Student: What is the target?

Tutor: It is a DUF6265 domain-containing protein from Hyphomonadaceae, possibly just one domain of it. The site is a face of beta strands and adjoining loops, mixing hydrophobic and polar side chains.

Student: The target sequence is: MKLSITTFTLLAGLSLSACGSAPAPQQTLADDLDWLIGCWATEQGTVEDWSSSDMNTLLGEGRSPRSDGTVFTEYLTISRNKDELYYLAAPTGTEPIMFTASERGAGMAVFENPDHDYPQRISYQRNGDTLSATISLMAGERSNQWIFAPCAD

The starting design, a 65-residue minibinder, is: SLLEEATKLILKFMLEDLSPEEQEKIIKKLEEIAKKAKGKLKKIIEMYIEYAKSIAEANAKRRKQ

Co-folded model of the target and the binder:
């Protein structure tokens, strides 16, 4: 009693390559926008303070002195979501407003919302130790600009 | 992070055409995140909640017309 069973089950070799190419690790948003991170102040006392919240999120706080001695506070968020970059402004006492990045480069970013009354365009530019922020309508009309230097220690 | 979670939710609210049920779910999620948050983060999320509720209320009025 001996059975010769020659069953060649040639399973086509599933090369389950455990060595598939992993995509390169995504850079943190703070690395991509490292030129924006820090505390920034104008000579007039306007402050924007930008910090990393997590891999895809920056948190900003704007503080502007008013002529009546009060301070206006605005909370800002830059968020990377599905390879789009969004700028959310949450001024104290008004509704949040969303802008979408339209341009990015070395030391610069532009965020736009053509459906907003004003501003419609927010542009940041880093030049050495200065940071400029410019707001305007879509074609650059009614521009207003702040020139920031690093906050004093 | 809590800010990333809240930001994704409010962006969905701002960018997508949501049903009333989806709007309610997002508002509830934002409220739960706000309970965990402190300081300026809590203020930001509460401002997002106030905005989301105002939009949901405006949409409810349009449905009655």
């Amino acid at each position: 009693m001996k059975l010769s069973i020659t069953t060649f089950t040639l399973l086509a070799g599933l090369s389950l390559s455990a060595c598939g190419s992993a995509p390169a690790p995504q850079q943190t948003l703070a690395d991509d926008l490292d030129w924006l991170i820090g505390c920034w102040a104008t000579e007039q006392g306007t402050v924007e303070d930008w910090s990393s919240s997590d891999m895809n999120t920056l948190l900003g706080e704007g503080r502007s002195p008013r002529s009546d001695g009060t301070v206006f506070t605005e909370y800002l968020t830059i968020s990377r979501n599905k390879d789009e970059l969004y700028y959310l402004a949450a001024p104290t006492g008004t509704e949040p407003i969303m802008f979408t990045a339209s341009e990015r480069g070395a030391g610069m970013a532009v965020f736009e919302n053509p459906d907003h009354d004003y501003p419609q365009r927010i542009s940041y530019q880093r030049n050495g130790d200065t940071l400029s922020a410019t707001i305007s309508l879509m074609a650059g009309e009614r521009s207003n600009q702040w020139i920031f230097a690093p906050c004093a220690d | 992070s809590l800010l990333e979670e809240a930001t994704k939710l409010i962006l969905k609210f701002m960018l997508e055409d949501l049903s009333p049920e989806e709007q309610e779910k997002i508002i509830k999620k934002l409220e739960e995140i706000a309970k965990k948050a402190k300081g300026k983060l809590k203020k930001i999320i509460e401002m997002y909640i106030e905005y989301a509720k105002s939009i949901a209320e405006a949409n409810a009025k349009r449905r009655k017309q």

How do they meet?

Tutor: Binder helix 1 runs from target D54 to Y86 and M98, while helix 3 covers target Y75, A90 and P96. All structures and binding effects here are computed, not measured, and may be mistaken.

Student: The first trial changes binder L to F at position 11, L to M at 15 and Y to A at 48. The leucines touch target Y86, L88 and M98; the tyrosine hydrogen-bonds to target T77.

Tutor: This is predicted to be strongly deleterious, with no reliable binding arrangement. Removing the tyrosine ring while reshaping both leucines probably disrupts the central packing. The start remains our baseline.

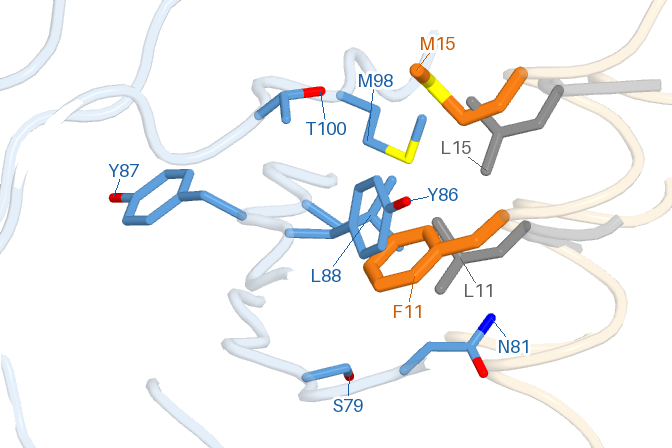
L to F at 11 and L to M at 15 near target Y86, L88 and M98, with old side chains gray, new ones orange and target residues blue. The close-ups each come from a single predicted structure, whose polar contacts are dashed; the text counts only contacts that most of the models share.

Student: What about E to K at 4, I to T at 44 and M to K at 47? They lie against target D54, Y75 and A90, respectively.

Tutor: Predicted binding is much weaker, and no convincing complex forms. Lysine could complement target D54, but polar replacements at 44 and 47 may cost hydrophobic packing.

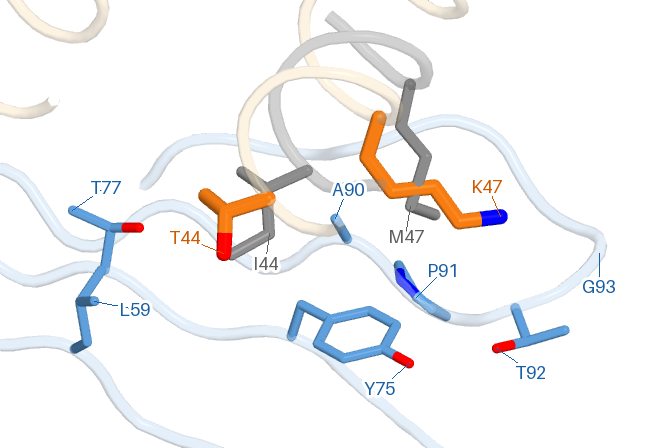
M to K at 47 and I to T at 44 near target Y75, A90 and P91.

Student: Next come L to V at 3, M to A at 47 and Y to H at 48. Their target partners include L59, P91 and T77, respectively.

Tutor: The design is predicted to bind more tightly and becomes the baseline. The valine meets target S53, D54 and T57, the alanine makes little contact, and the histidine rests on L88, A90 and P96. Binder K40 gains a salt bridge to target D49. Smaller side chains may let the helices settle better, though no single mutation can take credit.

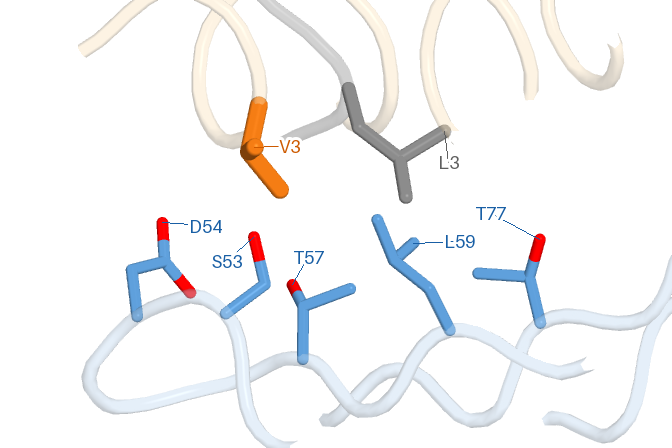
L to V at 3 near target S53, D54 and T57.

Student: And L to I at 41, K to Q at 43 and A to S at 47? The leucine touches target L59, the lysine Y75, and the alanine grazes Y75 and A90.

Tutor: These are predicted to be strongly deleterious. The glutamine hydrogen-bonds to target Y75, but the isoleucine scarcely reaches L59, and helix 1 loses contacts with L88 and P96. One hydrogen bond apparently cannot repay that packing.

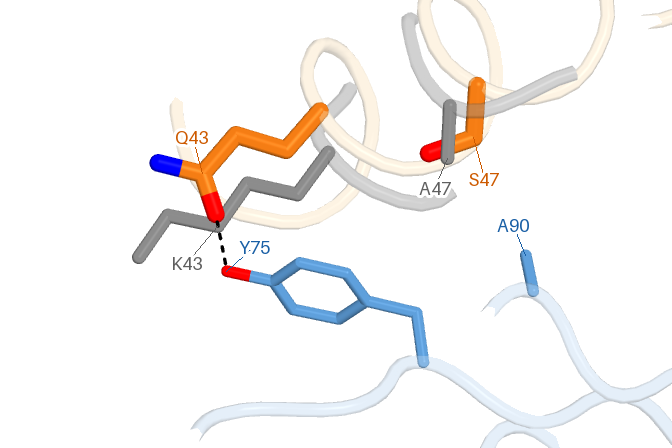
K to Q at 43 and A to S at 47 beside target Y75 and A90.

Student: Consider I to E at 10, L to I at 15 and A to F at 47. The isoleucine brushes target L88, the leucine covers Y86 and M98, and the alanine grazes A90.

Tutor: Much weaker binding is predicted. The phenylalanine reaches target A90, P91, E95 and P96, but position 15 loses Y86 and binder H48 loses L88. Charge beside target L88 may also hurt.

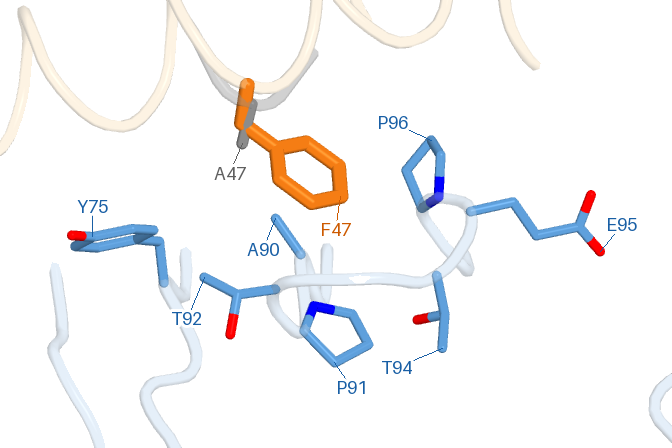
A to F at 47 near target A90, P91, E95 and P96.

Student: How about L to E at 11 and 15, with L to K at 41? The first two share target Y86, and the third touches L59.

Tutor: The predicted effect is strongly deleterious, leaving no credible complex. Burying charges against hydrophobic surfaces likely costs too much lost hydration.

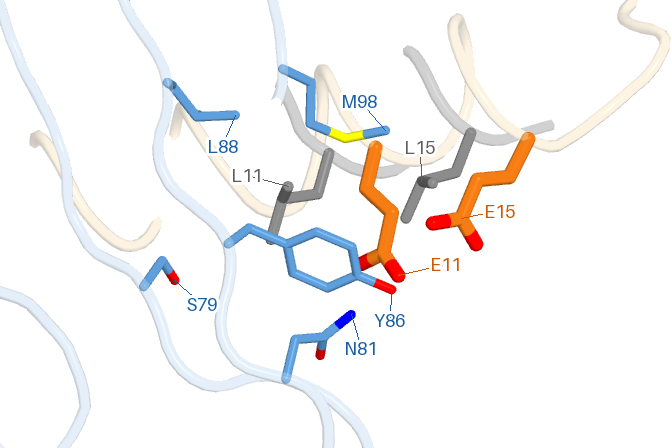
L to E at 11 and 15, laid onto the earlier pose, near target Y86, L88 and M98.

Student: Take L to Q at 11, K to E at 40 and L to E at 41. The leucines contact target Y86 and L59, and the lysine pairs with D49.

Tutor: This is predicted to bind far more weakly, with no dependable placement. Glutamate at 40 would plausibly be repelled by target D49 and E61.

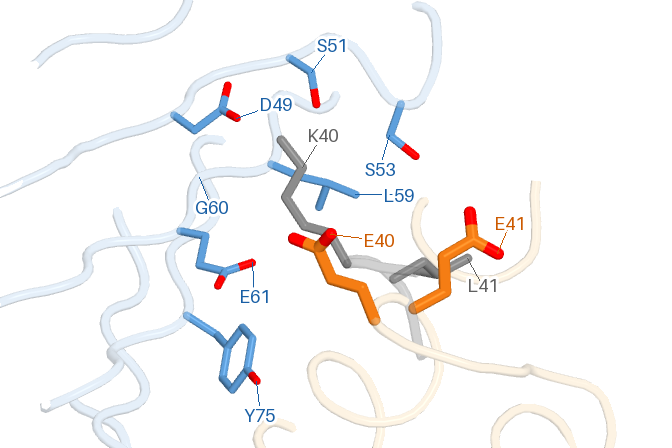
K to E at 40 and L to E at 41 near target D49, L59 and E61.

Student: What of E to L at 4, L to F at 15 and A to V at 47? The glutamate sits near negative target D54, the leucine on Y86 and M98, and the alanine by A90.

Tutor: Together they are predicted to be strongly deleterious. Without a trustworthy complex, the contacts cannot say which is responsible.

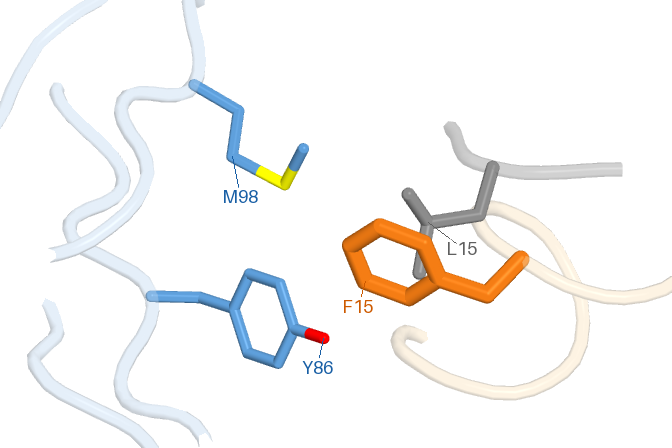
L to F at 15 beside target Y86 and M98.

Student: Now V to L at 3, L to E at 15 and H to Y at 48. The valine touches target S53, D54 and T57, the leucine Y86 and M98, and the histidine L88, A90 and P96.

Tutor: Binding is predicted to weaken greatly, and the binder shifts. The glutamate hydrogen-bonds to target N81 and Y86, and the tyrosine to T77. However, their positions lose M98, A90 and P96, probably a poor exchange.

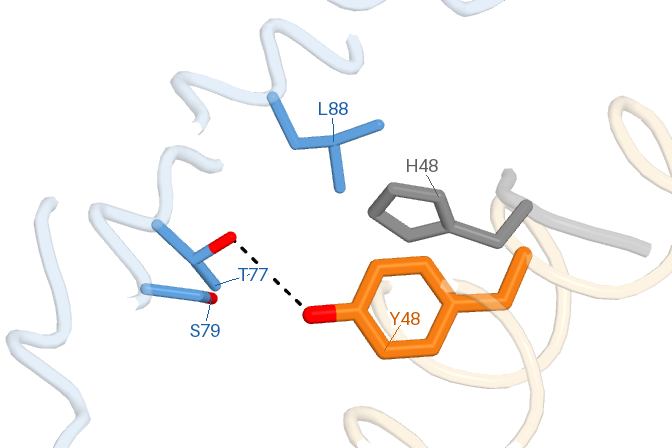
H to Y at 48 near target T77 and L88, with the old binder laid onto the new pose.

Student: Another trial has I to T at 10, L to R at 15 and L to F at 41. Their target neighbours are L88, Y86 and L59, respectively.

Tutor: It is predicted to be strongly deleterious. The threonine makes no lasting contact, the phenylalanine keeps target L59, and the arginine hydrogen-bonds to Y86. Its charge may suit neighbouring M98 poorly.

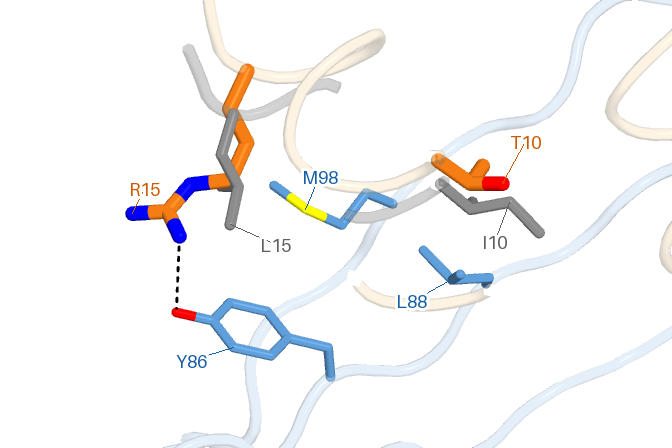
L to R at 15 and I to T at 10 near target Y86, L88 and M98.

Student: What about L to I at 11 and 41, with M to E at 14? Position 11 touches target N81, Y86 and L88, position 41 L59, and the methionine P96 and M98.

Tutor: Weaker binding is predicted. Position 11 keeps only target Y86 and position 14 only M98, while 41 retains L59. Thinner packing along helix 1 is a likely cause.

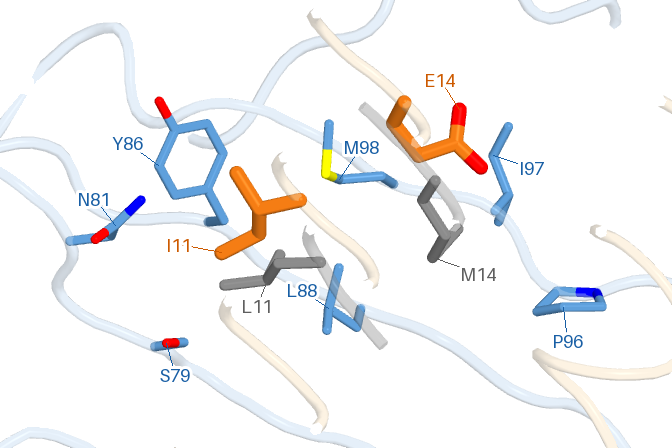
L to I at 11 and M to E at 14 near target Y86, L88, P96 and M98.

Student: And I to V at 10, L to I at 15 and L to Q at 41? These lie by target L88, Y86 and L59, respectively.

Tutor: The prediction is strongly deleterious, with no well-defined complex. All three may reduce hydrophobic coverage. The baseline still dates from the third trial.

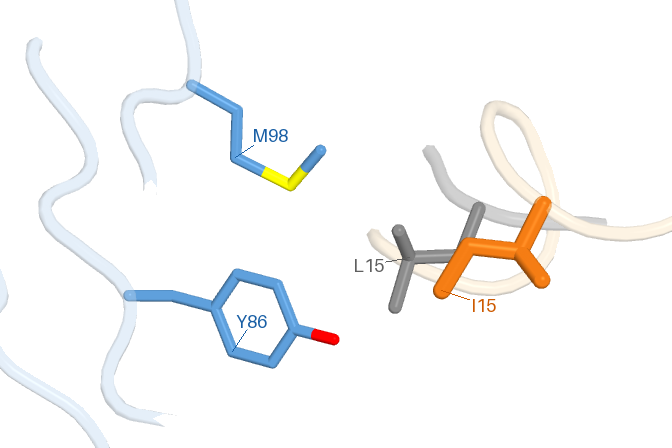
L to I at 15, laid onto the earlier pose, beside target Y86 and M98.

Student: Next are T to V at 7, K to E at 8 and I to V at 55. The threonine brushes target T57 and S79; the others have no persistent contact.

Tutor: These are predicted to be beneficial, and all enter the baseline. Binder V7 also grazes target T77, binder E8 grazes N81, and binder Y51 gains a hydrogen bond to E95. Such small changes do not clearly explain the gain.

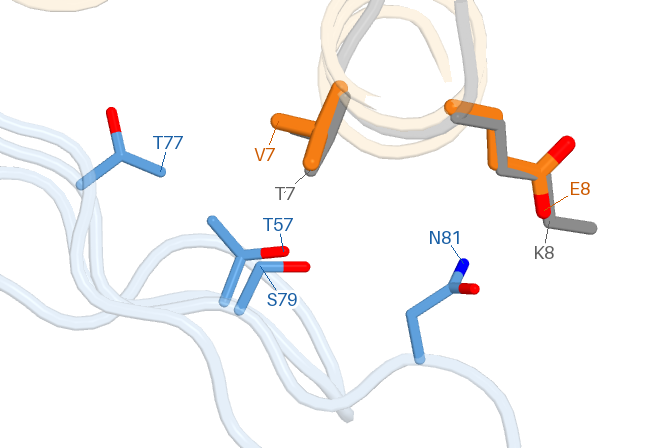
T to V at 7 and K to E at 8 near target T57, T77, S79 and N81.

Student: Consider V to T at 3, E to S at 4 and K to Y at 40. The first two adjoin target D54, and the lysine salt-bridges D49.

Tutor: This variant is predicted to bind more weakly. All three form hydrogen bonds, with target S53, D54, and D49 plus E61, respectively. They may not replace the lost charge pairing.

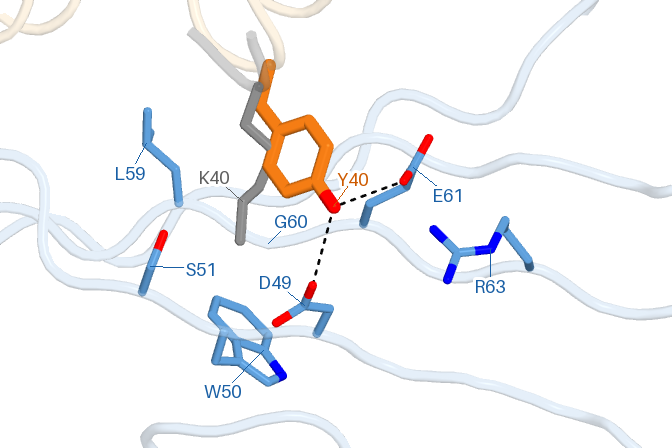
K to Y at 40 near target D49, G60 and E61.

Student: How about P to E at 20, A to I at 47 and Y to I at 51? The proline has no steady contact, the alanine grazes target A90, and the tyrosine engages E95 and P96.

Tutor: A large deleterious effect is predicted. Position 51 keeps its packing but loses its hydrogen bond. Isoleucine at 47 presses on target Y75 and A90, perhaps displacing helix 3, since binder L41 and H48 both lose contacts.

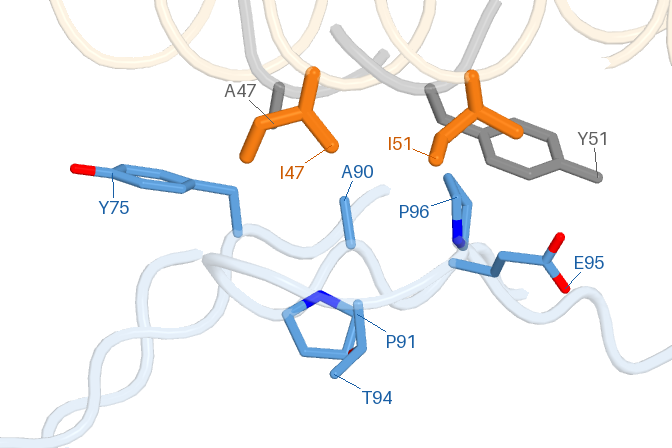
Y to I at 51 and A to I at 47 near target Y75, A90, E95 and P96.

Student: Take V to L at 3, V to Y at 7 and M to R at 14. The valines neighbour target T57, and the methionine touches P96 and I97.

Tutor: Predicted binding falls sharply. The tyrosine hydrogen-bonds to target T77 and the arginine to the P96 backbone, but binder L11 loses L88 and binder K40 loses D49. The added bulk may unseat the helices.

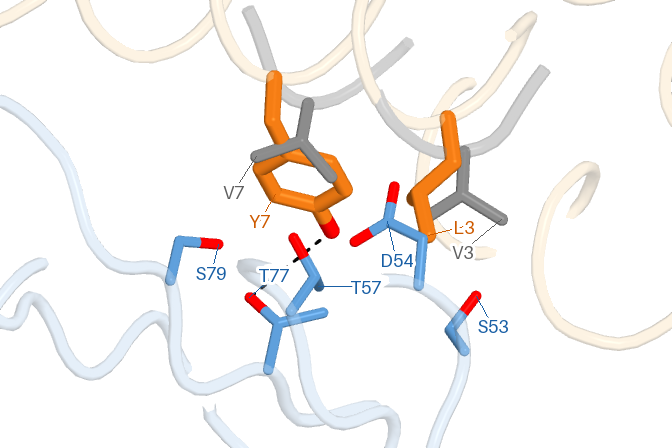
V to L at 3 and V to Y at 7 near target S53, T57 and T77.

Student: What of E to N at 4, M to F at 14 and K to N at 40? Their target neighbours include D54, P96 and D49, respectively.

Tutor: They are predicted to be strongly deleterious. The phenylalanine finds no stable partner, and position 40 keeps only a hydrogen bond to target E61. Helix 3 also loses L59, suggesting a looser fit.

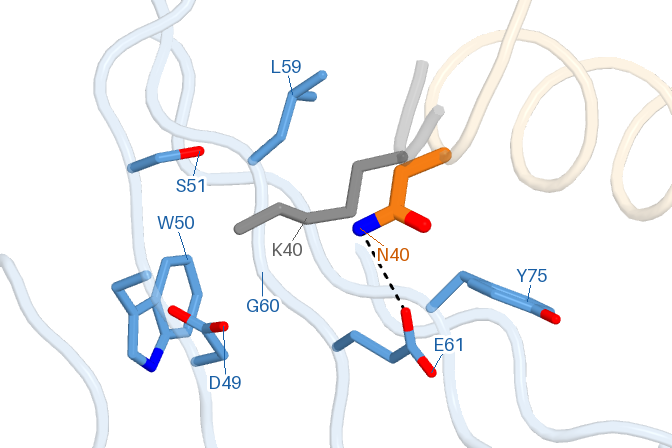
K to N at 40 near target D49, L59 and E61.

Student: And K to Y at 40, I to H at 44 and H to L at 48? The lysine pairs with target D49, the isoleucine covers L59 and Y75, and the histidine touches A90 and P96.

Tutor: The design is predicted to bind much more weakly. The new histidine hydrogen-bonds to target L76 and T77, but the salt bridge disappears and the leucine makes only glancing contact. Those losses probably dominate.

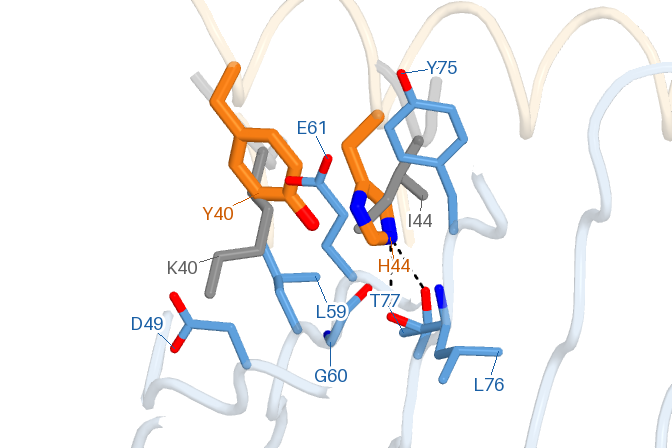
K to Y at 40 and I to H at 44 near target D49, E61, Y75 and T77.

Student: Now I to F at 10, L to S at 11 and L to F at 15. The isoleucine brushes target L88, position 11 touches N81, Y86 and L88, and position 15 Y86 and M98.

Tutor: Tighter binding is predicted, so this becomes the baseline. The binder shifts, placing its F10 on target Y86, L88 and M98, and its F15 on E84, Y86, M98 and T100. The serine touches N81 and may make room for the rings. Phenylalanine at 15 also appeared in a losing combination, so its surroundings may matter.

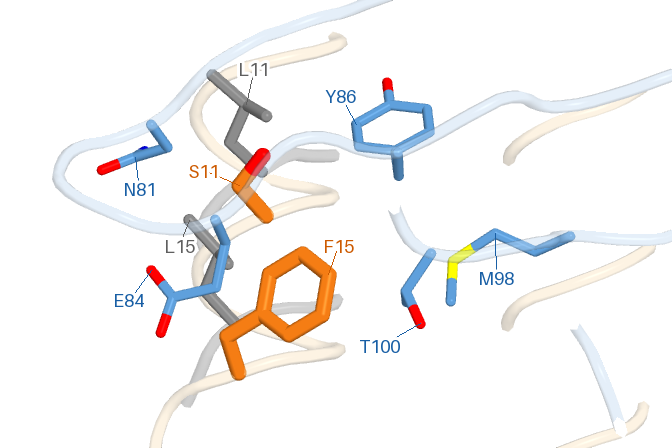
L to F at 15 and L to S at 11 near target N81, Y86 and M98, with the old binder laid onto the new pose.

Student: Which design is best overall?

Tutor: That one, predicted to bind far more tightly than the start: SLVEEAVELFSKFMFEDLSPEEQEKIIKKLEEIAKKAKGKLKKIIEAHIEYAKSVAEANAKRRKQ

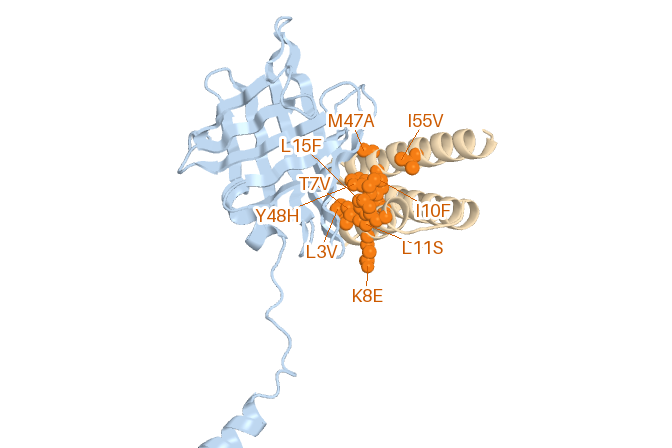
The final complex, with target pale blue, binder pale orange and side chains that differ from the start as orange spheres.

Student: What does this target want from a binder?

Tutor: The predictions favor hydrophobic coverage of target Y86, L88 and M98, best supplied by binder F10 and F15 alongside a small S11, with M14 on M98. On helix 3, they favor a positive K40 by target E61, a hydrophobic I44 on L59 and Y75, a small A47, H48 hydrogen-bonding to Y86, and an aromatic Y51 over P96. They also favor keeping binder L41, although every replacement came with other mutations. They argue against charges at 10, 11, 14 and 15, bulk at 47, and trading hydrophobic packing or the salt bridge for extra hydrogen bonds.